# Editing a minibinder against a viral DUF4268 protein

The surface covered by the binder was mostly a set of strands, where valines, a methionine and a tryptophan lay among polar side chains. Loops bordered it, one rich in glutamate, and a neighboring helical region added tyrosines and an aspartate. It belonged to a DUF4268 domain-containing protein from a viral metagenome, and the 74-residue minibinder met it mainly with its second and third helices.

Target sequence: MNKTSKKDFDFFVAETSYWLVRLNLQDYGVVFVHMELESEKTQAWVEVSLKDKIATFGLSVDWDWMTPSNYYLSKSAFHECCELMLYKLHDSLTKFYSYKYVNEMRHEVIRTLESVLFEPYWNEKEKKRKRK

Starting binder sequence: MKEFKKKLKEKVEEKIAEGEADPNVDPKFLKYLRRAQYYLENDGADAENFLRAALVAINRAYDFSPDEDPLGLR

Predicted starting complex, target first:
């Protein structure tokens, strides 16, 4: 049973803040919470008020079988920032297509962004850490 | 802050109960109100942050209501 610590949460916040700038999302007000969701098993989540331009980023305390390594914490931060970036597009498209279809297409975009943006970022960060 | 939070919790609970009794309610309205209630009930030492998170969830719930301000907060 894997749990995220205060140190893990602080790292998640730092990585989320980095990606908010890189993805040009800094006009959102942000709220960070560290808690376990009762209704679903997830590592992290984002909830958005588009009208108020405020987003809540949550990190789950309970990561179950997944080890909360810095890699997975950072990747989760990036993933939720991508969800924020695509939030308005998702909401607009669900007026015309099923939630399932839009959800699948959104995640295809996010997987591409992870491959072309997140993985190179992480590889460079690891190279620097190993050279110290 | 305590008095506002107490009244907000009561209003959220009332609207959840009303929505549970309404067969036409959008399930996402209830989802986000329940999320807000959960934040308000589990805030611990981070009461201000959890109150802010609850308000974000309430604002999201409004997207799934025919009433523009179902809790009278806007």
């Amino acid at each position: 049973m894997n749990k995220t610590s205060k140190k893990d949460f602080d790292f998640f916040v730092a990585e989320t803040s980095y990606w908010l700038v890189r993805l040009n999302l800094q006009d959102y007000g942000v709220v960070f919470v560290h808690m376990e969701l009762e209704s679903e098993k997830t590592q992290a989540w984002v909830e958005v008020s588009l009208k108020d331009k405020i987003a809540t980023f949550g990190l789950s305390v309970d990561w179950d079988w997944m080890t909360p390594s810095n890699y997975y914490l950072s990747k989760s931060a990036f993933h939720e920032c991508c969800e924020l970036m695509l939030y308005k597009l998702h909401d607009s498209l669900t007026k015309f297509y099923s939630y399932k279809y839009v959800n699948e297409m959104r995640h295809e975009v996010i997987r591409t962004l992870e491959s072309v943006l997140f993985e190179p970022y992480w590889n460079e960060k690891e190279k620097k850490r190993k050279r110290k | 802050m305590k008095e506002f939070k107490k009244k907000l919790k009561e209003k959220v609970e009332e609207k959840i109960a009303e929505g549970e009794a309404d067969p036409n309610v959008d399930p996402k309205f209830l989802k986000y109100l329940r999320r807000a209630q959960y934040y308000l009930e589990n805030d611990g030492a981070d009461a201000e942050n959890f109150l802010r998170a609850a308000l974000v969830a309430i604002n999201r719930a409004y997207d799934f209501s025919p009433d523009e301000d179902p809790l009278g907060l806007r």

All structures and binding effects here were computed, and none is an experimental measurement. Each round was compared with the parent sequence, meaning the best design up to that point.

## Round 1: Ala53Phe

Ala53Phe sharply decreased predicted affinity. The alanine, on helix 3, had only grazed the target's Val31, Val33 and Thr56, and the variant could not be placed reliably. A light contact need not mean spare room, and the ring was probably too bulky.

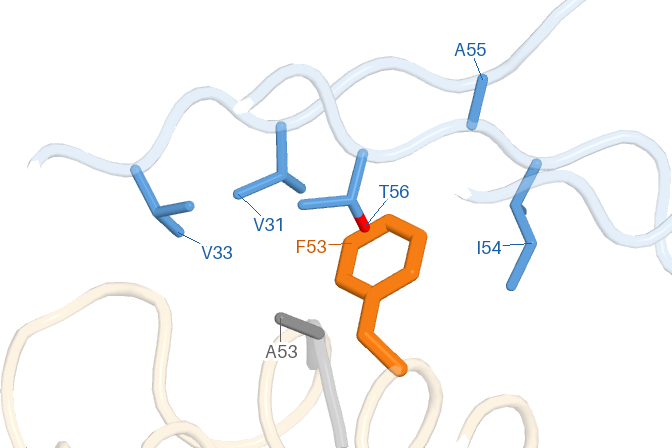
Ala53Phe near Val31, Val33 and Thr56, with the old side chain in gray, the new one in orange and target residues in blue. The close-ups each come from a single predicted structure, whose polar contacts are dashed; some don't hold up in repeat predictions, and the text doesn't count them.

## Round 2: Tyr39Lys

Tyr39Lys was predicted to be very harmful. On helix 2, the tyrosine had rested against the target's Met35 and hydrogen-bonded to Trp45 and Glu47. No dependable binding arrangement emerged with lysine, suggesting that a flexible, charged chain could not replace a ring with a polar tip.

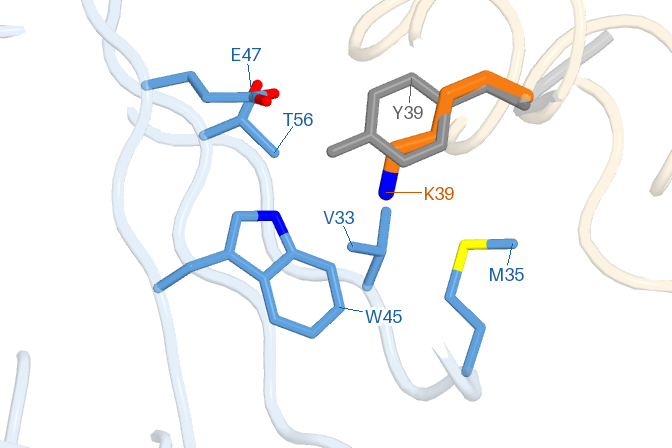
Tyr39Lys overlaid on the parent's pose, near the target's Met35, Trp45 and Glu47.

## Round 3: Arg35Gln

Predicted affinity fell steeply with Arg35Gln. This helix 2 arginine had formed salt bridges with the target's Glu40 and Glu47 and leaned on Leu37. Glutamine, shorter and neutral, cannot form salt bridges, which may explain why the variant's placement was uncertain.

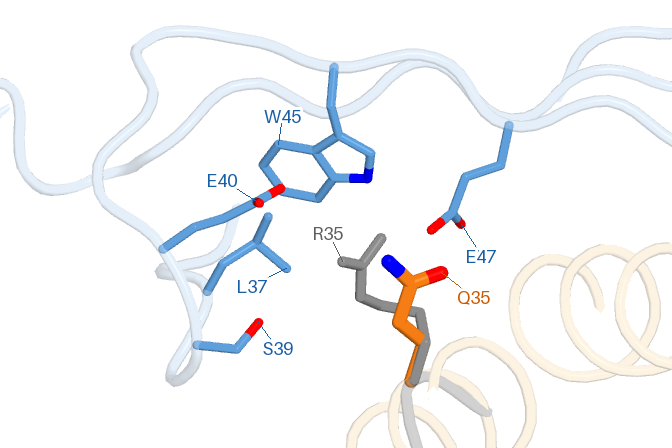
Arg35Gln overlaid on the parent's pose, beside the target's Leu37, Glu40 and Glu47.

## Round 4: Arg52Leu + Ala57Leu + Arg60Gln

Together, these helix 3 edits were predicted to be strongly harmful. Arg52 had lain against the target's Val31, Ala57 had brushed Glu47, and Arg60 had both engaged Tyr87 and formed a salt bridge with Asp91. The variant gave no trustworthy complex. Lost charge and added bulk were both plausible causes, but no edit could be singled out.

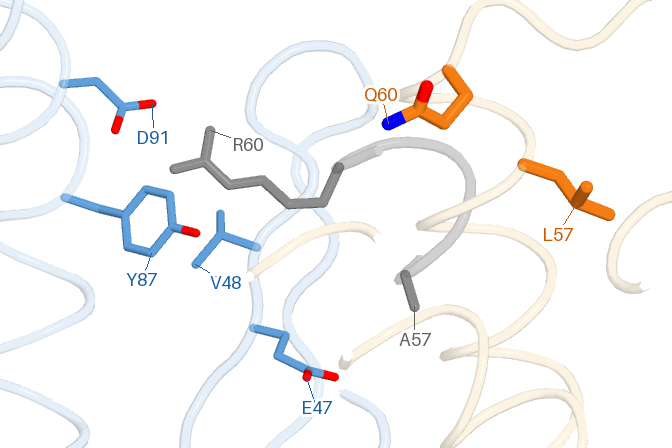
Arg60Gln and Ala57Leu overlaid on the parent's pose, near the target's Glu47, Tyr87 and Asp91.

## Round 5: Tyr39Arg

Tyr39Arg brought a large decrease in predicted affinity. As with lysine, the binder found no convincing position. A positive charge apparently could not make up for the tyrosine's fit against the target's Met35 and Trp45, even with Glu47 nearby.

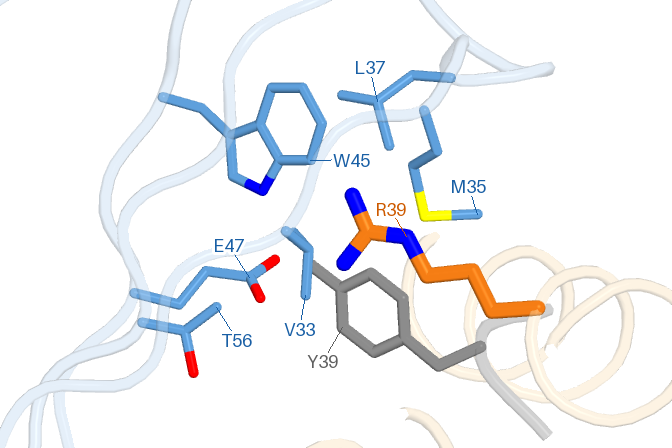
Tyr39Arg overlaid on the parent's pose, among the target's Met35, Trp45 and Glu47.

## Round 6: Lys28Phe

Lys28Phe increased predicted affinity and entered the parent sequence. Both side chains at this helix 2 position sat against the target's Tyr99. The partner was unchanged, so the gain may have come from an aromatic ring offering a broader nonpolar face than lysine.

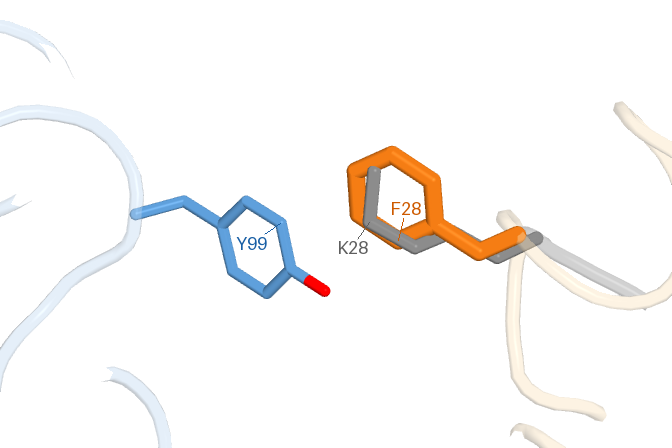
Lys28Phe beside the target's Tyr99.

## Round 7: Tyr38Arg

Tyr38Arg was predicted to be helpful and was carried forward. On helix 2, arginine kept the tyrosine's contact with the target's Met35 and its hydrogen bond to the Glu36 backbone, while both this position and binder Arg35 lost touch with Leu37. Those contacts did not explain the gain. General attraction to the target's acidic loop was one possibility.

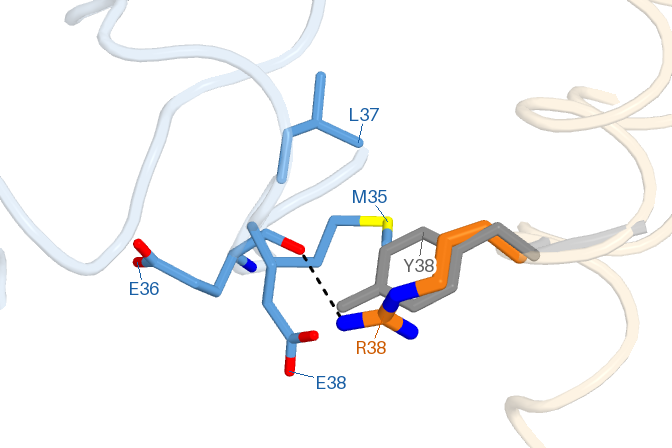
Tyr38Arg alongside the target's Met35, Glu36, Leu37 and Glu38.

## Round 8: Tyr32Trp + Arg35Met + Ala53Arg

This combination lowered predicted affinity drastically. Binder Tyr32, on helix 2, had rested on the target's Glu47, Arg35 had paired with Glu40 and Glu47, and Ala53 had skimmed the strands. No reliable complex was obtained. Removing the charge at 35 and enlarging 53 echoed earlier setbacks, so little could be inferred about the tryptophan.

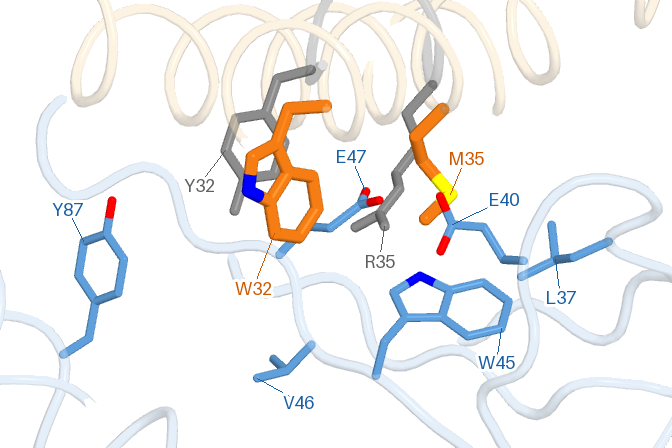
Arg35Met and Tyr32Trp near the target's Glu40, Trp45 and Glu47.

## Round 9: Phe50Tyr

Phe50Tyr was predicted to be harmless, leaving affinity about level, and was not kept. The helix 3 ring still covered the target's Val33 and Met35, and the tyrosine added a hydrogen bond to the His34 backbone. Binder Arg35 also reached Trp45, and binder Tyr39 reached Val33. The new bond may only have repaid the cost of taking a hydroxyl out of water.

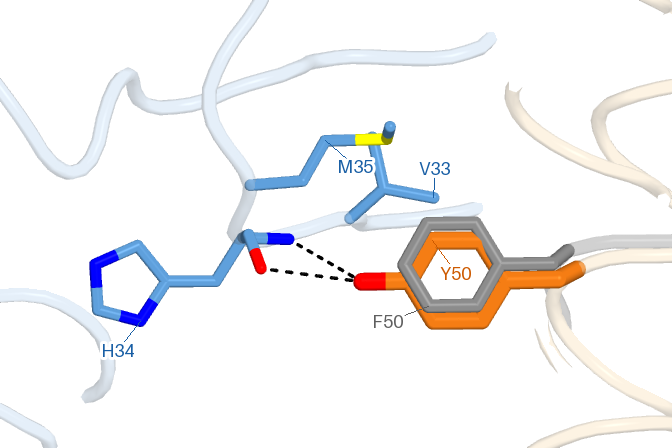
Phe50Tyr against the target's Val33, His34 and Met35.

## Round 10: Gln37Arg + Asn42Gln + Asn59Asp

Predicted affinity increased with these edits, and all three joined the parent sequence. On helix 2, Gln37 had lacked a steady partner, whereas arginine formed a salt bridge with the target's Glu38. In the following loop, the longer Gln42 settled against the target's Met35, which asparagine had only brushed. On helix 3, Asp59 exchanged asparagine's hydrogen bond to the target's Asp52 for one to Ser49.

Binder Lys31 and Arg35 also came to rest against the target's Glu40, and Arg35 traded its packing against Glu47 for Trp45 while keeping its salt bridges. Better charge matching and closer packing could both have contributed, but the credit belonged to the set.

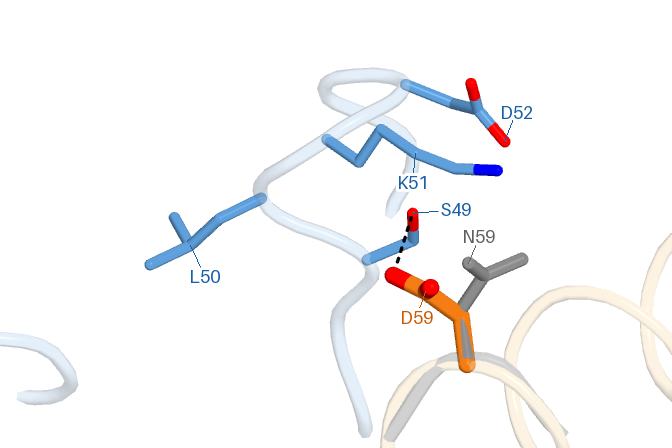
Asn59Asp near the target's Ser49, Lys51 and Asp52.

## Round 11: Ala53Tyr

Ala53Tyr was predicted to be severely harmful. Unlike alanine, the tyrosine pressed against the target's Glu47 and Thr56 and hydrogen-bonded to the latter, but the whole binder shifted. Its Arg52 and Arg60 found new salt bridges, while Phe28 left the target's Tyr99, Arg35 left Trp45, and Asn49 lost its hydrogen bond to the Phe32 backbone. The ring apparently made room for itself at the expense of the wider interface.

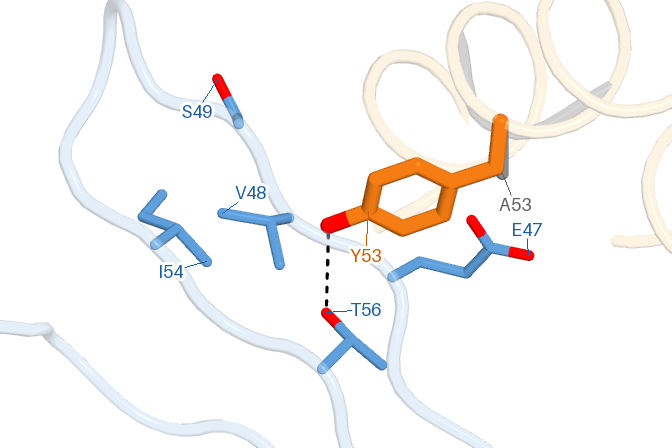
Ala53Tyr near the target's Glu47 and Thr56, with the old binder overlaid on the new pose.

## Round 12: Arg35Lys

With Arg35Lys, predicted affinity decreased. Lysine preserved the salt bridges to the target's Glu40 and Glu47 and the contact with Trp45, but packed against Glu47 instead of Leu37 and Glu40. Binder Lys31 lost Glu40, and the salt bridge to the target's Glu38 passed from Arg37 to Arg38. Charge seemed to do part of the job, with arginine's length and flat tip supplying the rest.

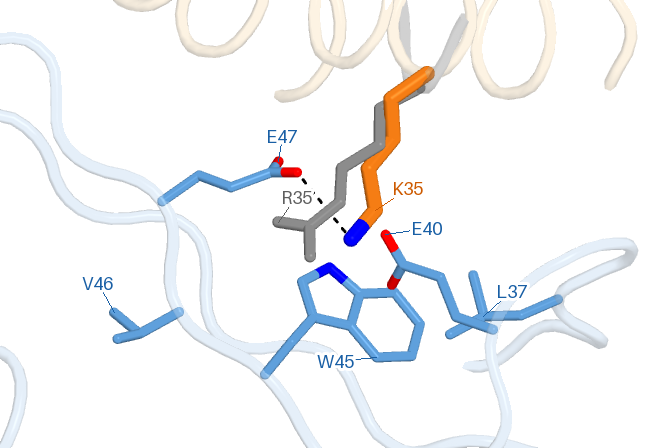
Arg35Lys among the target's Leu37, Glu40, Trp45 and Glu47.

## Round 13: Arg38Ser + Tyr39Met + Arg52Met

A large drop in predicted affinity followed these edits. They replaced side chains that had touched the target's Met35 and Glu36 (Arg38), Met35, Trp45 and Glu47 (Tyr39), and Val31 (Arg52). The resulting placement was too uncertain to interpret. Losing Tyr39 was a likely contributor, though the effects were inseparable.

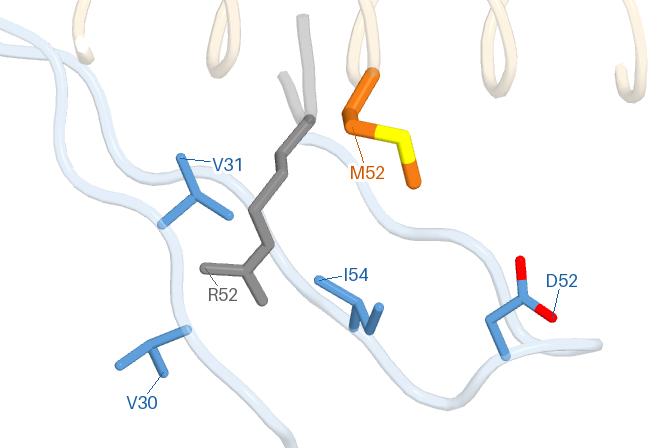
Arg52Met overlaid on the parent's pose, near the target's Val30, Val31 and Asp52.

## Round 14: Tyr39Phe

Tyr39Phe was predicted to be harmful. The ring stayed against the target's Met35 and touched Trp45, but without the hydroxyl the hydrogen bonds to Trp45 and Glu47 disappeared. Binder Phe28 also lost Tyr99, and Lys31 and Arg35 stopped packing against Glu40, while Arg38 and Arg52 gained polar contacts. The decline was milder than with lysine or arginine, suggesting that both ring and hydroxyl mattered.

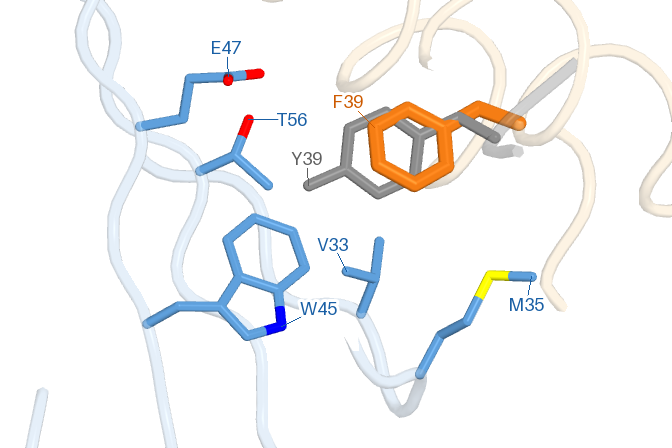
Tyr39Phe beside the target's Met35, Trp45 and Glu47.

## Round 15: Arg35Leu + Arg38Val + Ala53Ser

Predicted affinity decreased greatly with this trio, and no credible complex emerged. Short nonpolar side chains had replaced two arginines facing the target's acidic loop, removing the means to pair with Glu40 and Glu47. That was a plausible cause, but it left open whether serine alone would fit where Ala53 had skimmed the strands.

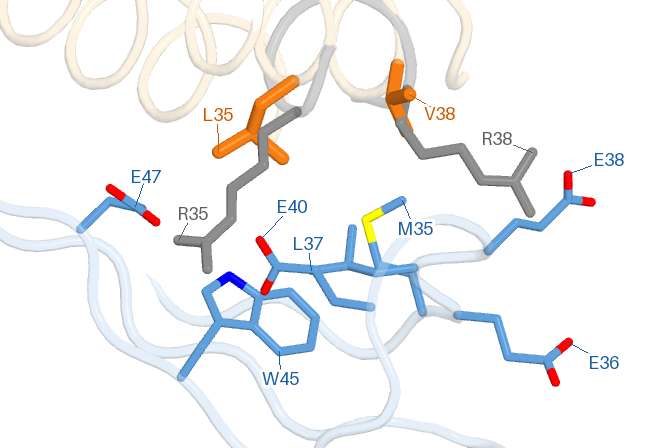
Arg35Leu and Arg38Val near the target's Met35, Glu36, Glu40 and Glu47.

## Round 16: Arg38Tyr

Arg38Tyr, which restored the starting residue, was predicted to be very harmful. Tyrosine retained the contacts with the target's Met35 and Glu36 backbone and added Leu37 and Glu38. Binder Asp59 gained a salt bridge to Lys51, but Lys31 and Arg35 stopped packing against Glu40, and Arg35 moved from Trp45 toward Glu47. As in round 7, the extra packing seemed to count for less than a positive charge beside the acidic loop.

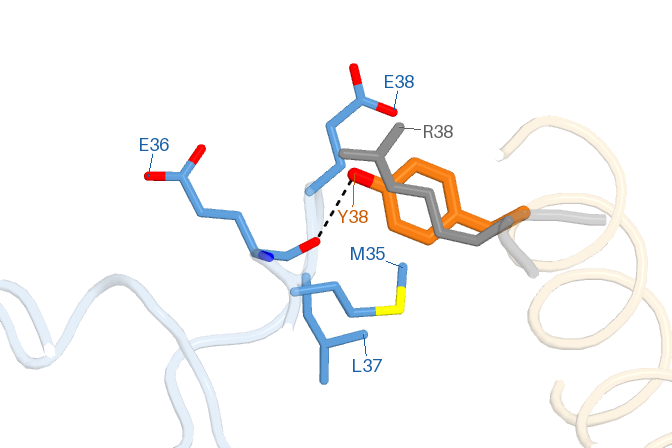
Arg38Tyr alongside the target's Met35, Glu36, Leu37 and Glu38.

## The best design

The best design came from round 10 and carried Lys28Phe + Gln37Arg + Tyr38Arg + Asn42Gln + Asn59Asp. Its predicted affinity was far higher than that of the starting binder, and its interface was modelled with confidence.

Final binder sequence: MKEFKKKLKEKVEEKIAEGEADPNVDPFFLKYLRRARRYLEQDGADAENFLRAALVAIDRAYDFSPDEDPLGLR

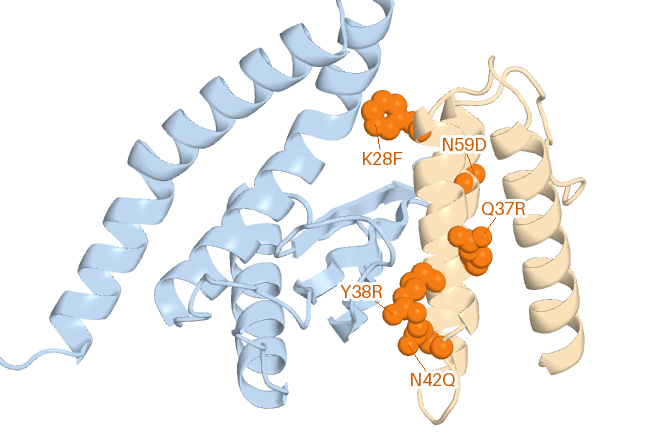
The final complex, with the target in pale blue, the binder in pale orange and side chains that differ from the start as orange spheres.

## What this target wants from a binder

The predictions favored an interface anchored on helix 2 of the binder. Position 35 did best with arginine, spanning the target's Glu40 and Glu47, and position 39 with tyrosine, its ring on Met35 and its hydroxyl bonded to Trp45 and Glu47. Arginine was preferred to tyrosine at 38, beside the acidic loop, and phenylalanine to lysine at 28, against the target's Tyr99. Binder Arg37, Gln42 and Asp59 were favored as a group.

On helix 3, the predictions favored a small alanine at 53 and accepted either phenylalanine or tyrosine at 50, over the target's Val33 and Met35. Binder Asn49, Arg52, Val56 and Arg60 also held steady contacts, although none was tested alone.

The changes to avoid, by these predictions, were bulky rings at 53, loss of the charge at 35 or 38, and loss of the ring at 39. Even the conservative swaps to lysine at 35 and phenylalanine at 39 reduced predicted affinity.